# Mutating a minibinder against a Butyricicoccus HMA domain-containing protein

The target is an HMA domain-containing protein from Butyricicoccus.

Target sequence: MAIREARFRCTGTPDYGMLREQISMLHGVTAMAIDPQNAGVIVDWEDTQITPLRIELTLNAMGYQKL

Starting binder: MSEKDVEKMKKAVEKVDKKYEGSPEAAKLLKEIIEAMGKGDDERIEELGHKLLKVIEKLSAEKRRKYYKIFKLILLVLEGEISPEEFVKELEAQ

Predicted starting complex, target first:
């Protein structure tokens, strides 16, 4: 059982409401932190419940790029 | 995932891609990811997945929506959330 973390930054105009909605639908995400001053998002997930690619895909589709 | 399941999923991707003009690069990567899933090659799945995301990002908005959706469904199969049969049905309903 392993918790992994990744950091993302929005390259456009962030929509944090949509972000919260989309992340809430992902099984295995254990925490999310939004840093609005840097258009940043930190996501923690349980590696055995969801793939890292699923996290990246979800964030990329909303305009966030992995740092 | 059986070799039979791998072939069914690859065929479904080909059908959708032929139906609408798409990205040959994205379609090829999707099929390679499905093949890697059949072999259980997690490192190759990750490598190919990152390449695919880079290819998708450069596409038009309509094509990005198409390939993000297909790739999401593939990942749901990988995660055990849907079966290969459910993937095929969902894709063919497009």
């Amino acid at each position: 059982m392993a918790i992994r973390e990744a950091r993302f930054r929005c390259t456009g105009t962030p929509d944090y409401g949509m972000l919260r909605e989309q992340i809430s639908m992902l099984h295995g995400v254990t925490a999310m932190a939004i840093d609005p001053q840097n258009a940043g998002v930190i996501v923690d997930w349980e590696d055995t419940q969801i793939t890292p690619l699923r996290i990246e895909l979800t964030l990329n589709a909303m305009g966030y790029q992995k740092l | 995932m059986s070799e039979k399941d791998v072939e069914k999923m690859k065929k479904a991707v080909e059908k959708v891609d032929k139906k609408y003009e798409g990205s040959p690069e994205a379609a090829k990567l999707l099929k390679e990811i499905i093949e890697a899933m059949g072999k259980g090659d997690d490192e190759r799945i990750e490598e190919l997945g990152h390449k695919l995301l880079k290819v998708i990002e450069k596409l038009s908005a309509e094509k990005r929506r198409k390939y993000y959706k297909i790739f999401k469904l593939i990942l749901l199969v990988l995660e055990g959330e849907i079966s290969p049969e459910e993937f095929v049905k969902e894709l063919e309903a497009q």

All structures and binding outcomes here are computed predictions, not measurements.

## Phe71 to Tyr, Leu75 to Val, Glu79 to Asp

What do three conservative mutations do to the starting binder, our baseline?

Prediction: The modelled interface deteriorates sharply, leaving no reliable pose. In the baseline, Phe71 touches target Leu57, and Leu75 touches target Leu53 and Arg54. Binder Glu79 hydrogen-bonds to target Thr51 and forms a salt bridge with target Arg54. The shorter Asp may not reach them, though its effect is not isolated.

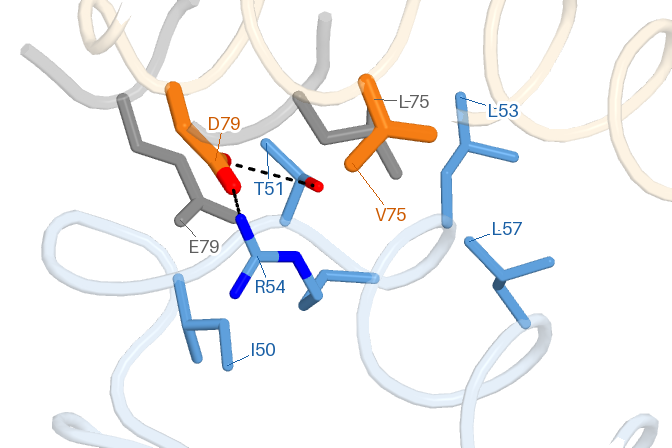
Leu75 to Val and Glu79 to Asp, old side chains gray and new orange, with target Ile50, Thr51, Leu53, Arg54 and Leu57 in blue. Each close-up shows one of several predicted models, with close polar atoms joined by dashes; only those that persist from model to model count as bonds in the text.

## Tyr68 to Val, Leu76 to Tyr, Glu79 to Ala

What if two side chains in binder helix 4 shrink while another grows?

Prediction: These mutations are predicted to impair binding severely. The baseline's Tyr68 lies against target Leu57, Asn60 and Ala61, while its Leu76 only grazes target Arg54. The new contacts are uncertain, but Ala cannot reproduce the polar bonds of the Glu79 side chain.

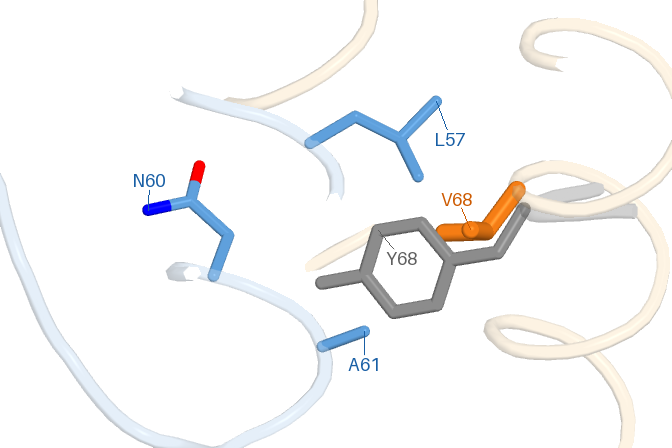
Tyr68 to Val, overlaid on the baseline pose, with target Leu57, Asn60 and Ala61.

## Lys51 to Glu

Does reversing a charge in helix 3 matter?

Prediction: Predicted affinity is essentially unchanged. Neither side chain makes lasting contact with the target, which probably explains the indifference. The baseline keeps Lys51.

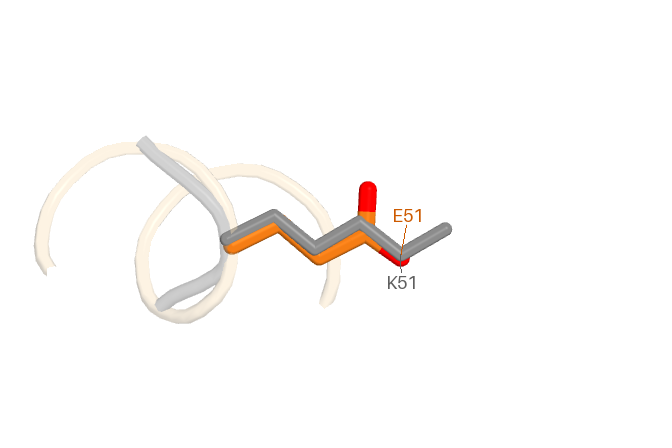
Lys51 to Glu, with no target residue close enough to show.

## Leu53 to Phe, Lys72 to Arg, Leu78 to Tyr

How does the binder fare with three larger side chains?

Prediction: Predicted affinity decreases steeply, and the candidate cannot be placed reliably. In the baseline, binder Leu53 sits against target Glu56 and Leu57, binder Lys72 against target Leu57, and binder Leu78 against target Thr51. Extra bulk could crowd any of these sites.

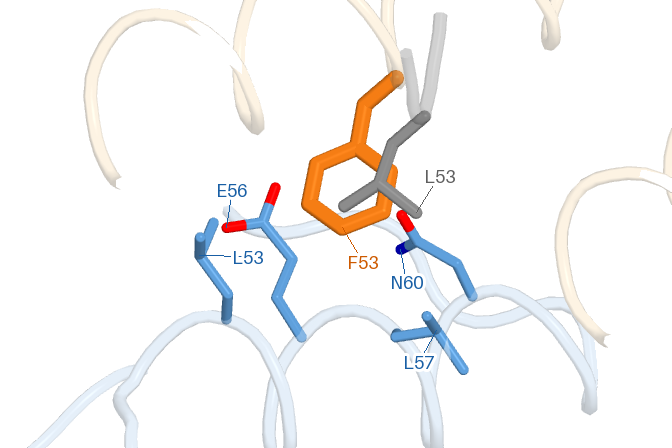
Binder Leu53 to Phe, with target Leu53, Glu56, Leu57 and Asn60.

## Leu53 to Phe, Glu57 to Leu, Glu79 to Asn

Suppose Phe53 comes with the removal of two negative charges. What follows?

Prediction: The modelled interface deteriorates greatly, and no dependable pose emerges. Leu cannot make the hydrogen bond that binder Glu57 offers target Gln65, and neutral Asn cannot form a salt bridge with target Arg54. Either loss, or the new ring, could be responsible.

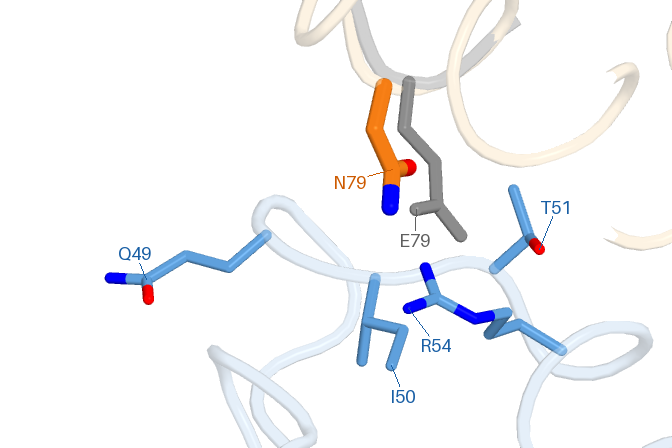
Glu79 to Asn, overlaid on the baseline pose, with target Gln49, Ile50, Thr51 and Arg54.

## Glu46 to Ser, Lys72 to Arg, Glu79 to Asp

What if binder positions 72 and 79 keep their charges while 46 turns neutral?

Prediction: This combination is predicted to impair binding heavily, leaving the pose unresolved. The baseline's Glu46 merely brushes target Leu53. Asp79 recurs here, suggesting that reach matters as well as charge, although the other mutations may contribute.

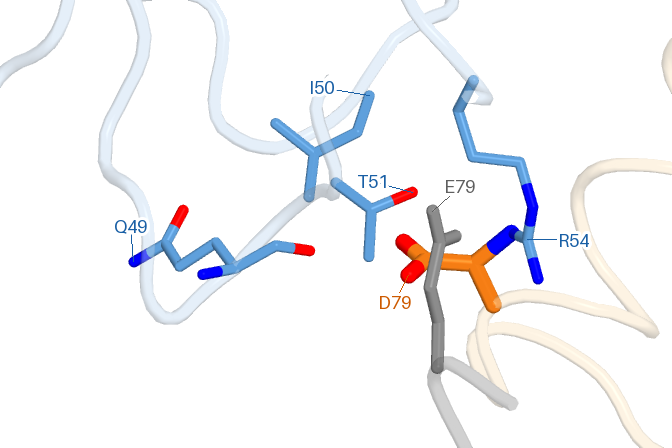
Glu79 to Asp, with target Gln49, Ile50, Thr51 and Arg54.

## Glu46 to Lys, Tyr68 to Arg, Leu75 to Tyr

How does the target receive two new positive side chains and a ring at binder position 75?

Prediction: Predicted affinity decreases greatly, with no trustworthy pose. Tyr may be too large for the spot where binder Leu75 meets target Leu53 and Arg54, but this candidate cannot separate the three effects.

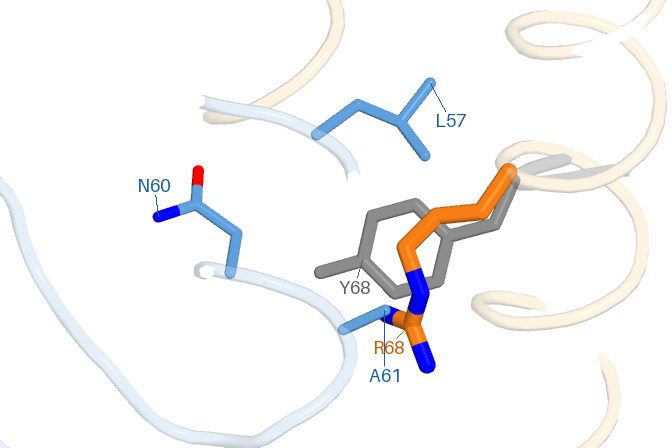
Tyr68 to Arg, overlaid on the baseline pose, with target Leu57, Asn60 and Ala61.

## Glu46 to Ala, Leu53 to Phe, Glu57 to Arg

What happens when all three mutations fall in helix 3?

Prediction: The modelled interface deteriorates severely, and its geometry becomes uncertain. Phe again replaces binder Leu53, and its rigid ring may fit poorly against target Glu56 and Leu57. Arg57 could also disturb the binder's hydrogen bond to target Gln65.

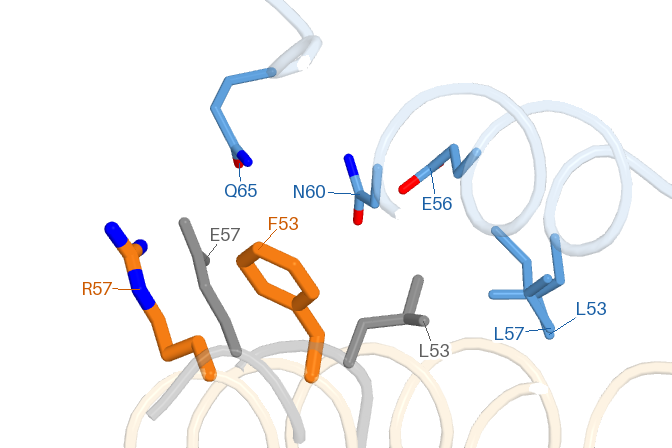
Binder Leu53 to Phe and Glu57 to Arg, overlaid on the baseline pose, with target Leu53, Glu56, Leu57, Asn60 and Gln65.

## Tyr68 to Leu, Phe71 to Tyr, Leu78 to Gln

What comes of redistributing polar groups along helix 4?

Prediction: Predicted affinity decreases sharply, and the new contacts cannot be trusted. The baseline's Tyr68 and Phe71 both cover target Leu57. A hydroxyl at binder position 71 may be costly to bury there, though that mutation is not tested alone.

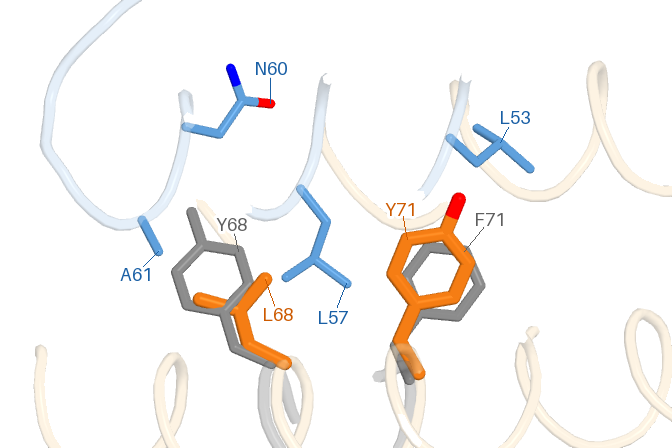
Tyr68 to Leu and Phe71 to Tyr, overlaid on the baseline pose, with target Leu53, Leu57, Asn60 and Ala61.

## Gly49 to Trp, Leu76 to Tyr, Glu79 to Gln

What do two added aromatics and an amide do?

Prediction: They are predicted to impair binding drastically, with no settled pose. Binder Gly49 just skims target Leu53, so Trp may lack room. Gln keeps the length of Glu79 but loses the charge that pairs with target Arg54.

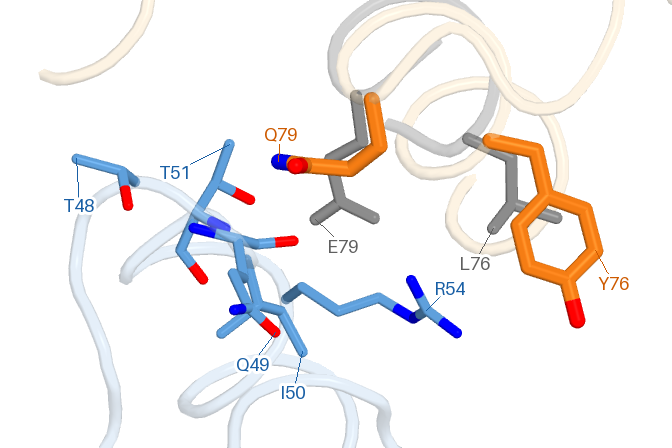
Glu79 to Gln and Leu76 to Tyr, overlaid on the baseline pose, with target Thr48, Gln49, Ile50, Thr51 and Arg54.

## Asp42 to His, Arg65 to Met, Tyr68 to Arg

How does Arg68 behave in different company?

Prediction: The modelled interface improves, and this candidate becomes the baseline. Like Tyr, binder Arg68 rests against target Leu57 and Ala61, but it also hydrogen-bonds to the backbone of target Asn60. Its long stem and polar tip suit both jobs. Binder positions 42 and 65 have no stable target contact before or after, so Arg68 is a plausible but unproven cause.

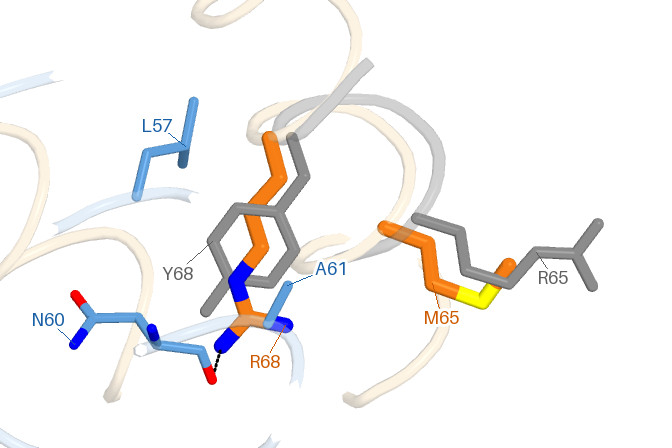
Tyr68 to Arg and Arg65 to Met, with target Leu57, Asn60 and Ala61.

## Phe71 to Ile

What if a branched side chain replaces this ring in helix 4?

Prediction: Predicted affinity increases, and Ile71 joins the baseline. It touches target Leu53 and Leu57, as Phe does, but contacts shift elsewhere. Binder Glu46 now meets target Pro52, binder Leu53 meets target Leu53, and binder His50 moves its packing from target Leu53 to Glu56. Binder Leu78 and Glu79 release target Thr51 and Ile50, respectively. The smaller side chain may let the helices settle differently.

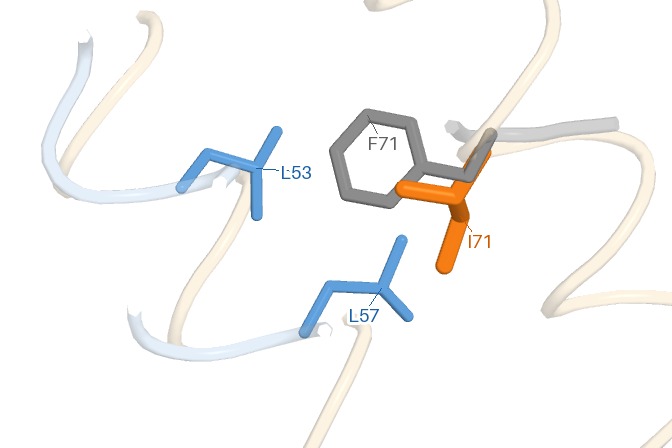
Phe71 to Ile, with target Leu53 and Leu57.

## Leu52 to Ala

Does trimming this leucine in helix 3 make a difference?

Prediction: The mutation is predicted to impair binding, so Leu52 stays. Neither residue steadily touches the target, so contacts do not explain the result. Leu52 may support the binder's own fold.

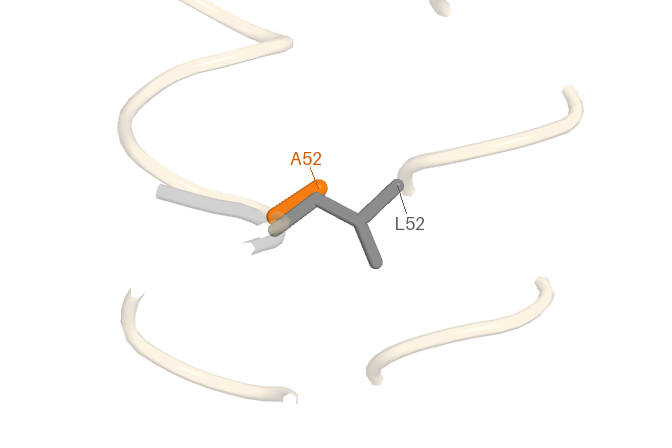
Leu52 to Ala, with no target residue near enough to draw.

## Glu46 to Asp, His50 to Tyr, Leu75 to Tyr

What about a shorter acid and two tyrosines?

Prediction: The modelled interface deteriorates drastically, and no credible pose remains. The baseline's Glu46 forms a salt bridge with target Arg4, and its His50 hydrogen-bonds to target Glu56. Both links may suffer, and Tyr75 may again crowd target Leu53 and Arg54.

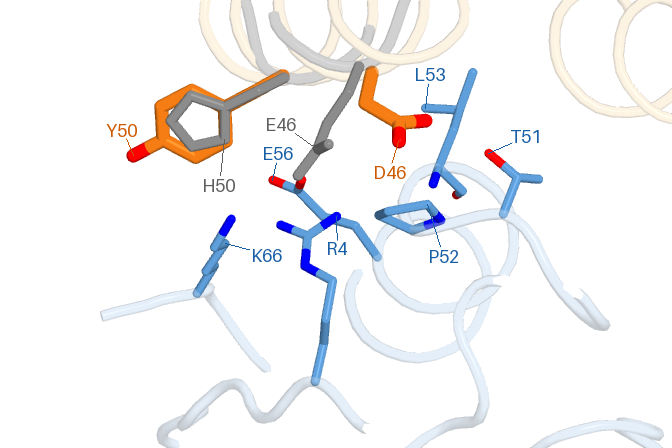
His50 to Tyr and Glu46 to Asp, overlaid on the baseline pose, with target Arg4, Pro52, Leu53, Glu56 and Lys66.

## Ala93 to Lys

What does a positive charge in helix 5 do?

Prediction: Predicted affinity holds about level. Neither residue engages the target consistently, and the baseline keeps Ala93.

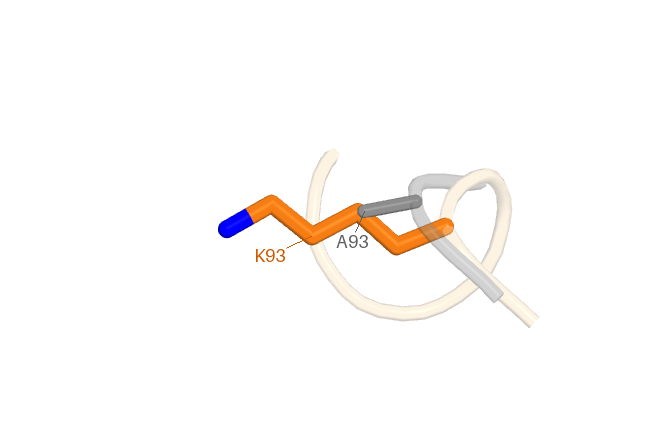
Ala93 to Lys, with no target residue close enough to appear.

## Glu3 to Lys, Tyr20 to His, Leu75 to Val

How does Val75 fare alongside two mutations in helix 1?

Prediction: This candidate is predicted to improve binding and becomes the baseline. Val75 preserves the contacts with target Leu53 and Arg54, while binder positions 3 and 20 still make no lasting ones. Binder Glu79 gains a hydrogen bond to the backbone of target Thr51. Binder Lys72 gains contact with target Leu57 but nears the like-charged target Arg54, and the two chains' Leu53 residues part. The compact Val may allow closer seating, though its contribution is not isolated.

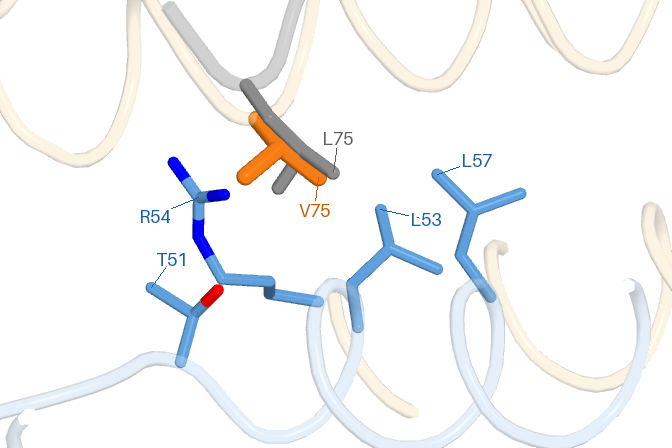
Leu75 to Val, with target Thr51, Leu53, Arg54 and Leu57.

## What does this target want from a binder?

That last candidate is the best overall, with predicted binding far better than at the start. It carries Glu3 to Lys, Tyr20 to His, Asp42 to His, Arg65 to Met, Tyr68 to Arg, Phe71 to Ile and Leu75 to Val.

Final binder: MSKKDVEKMKKAVEKVDKKHEGSPEAAKLLKEIIEAMGKGDHERIEELGHKLLKVIEKLSAEKRMKYRKIIKLIVLVLEGEISPEEFVKELEAQ

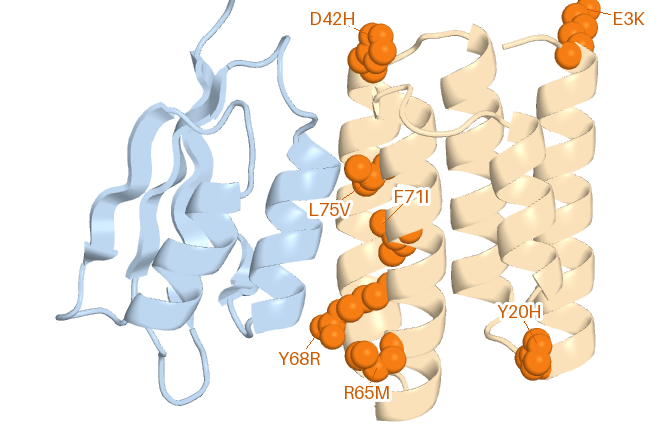
The final complex, target pale blue and binder pale orange, with side chains that differ from the start as orange spheres.

The predictions favor covering target Leu53 and Leu57 with aliphatic side chains from binder helices 3 and 4: Leu53, Ile71 and Val75. Only Ile71 shows its benefit in isolation.

Around that patch, they favor polar partners with enough reach. Binder Glu79 bonds to target Thr51 and, along with binder Glu81, pairs with target Arg54. Binder Glu46 pairs with target Arg4, binder His50 with target Glu56, and binder Arg68 with the backbone of target Asn60.

On the binder, the predictions disfavor Ala52, Phe53, Tyr71, Tyr75 and shortening or neutralizing Glu79. Except for Ala52, these warnings rest on combined mutations and deserve caution: Arg68 and Val75 each appear both in a much poorer candidate and in the best one.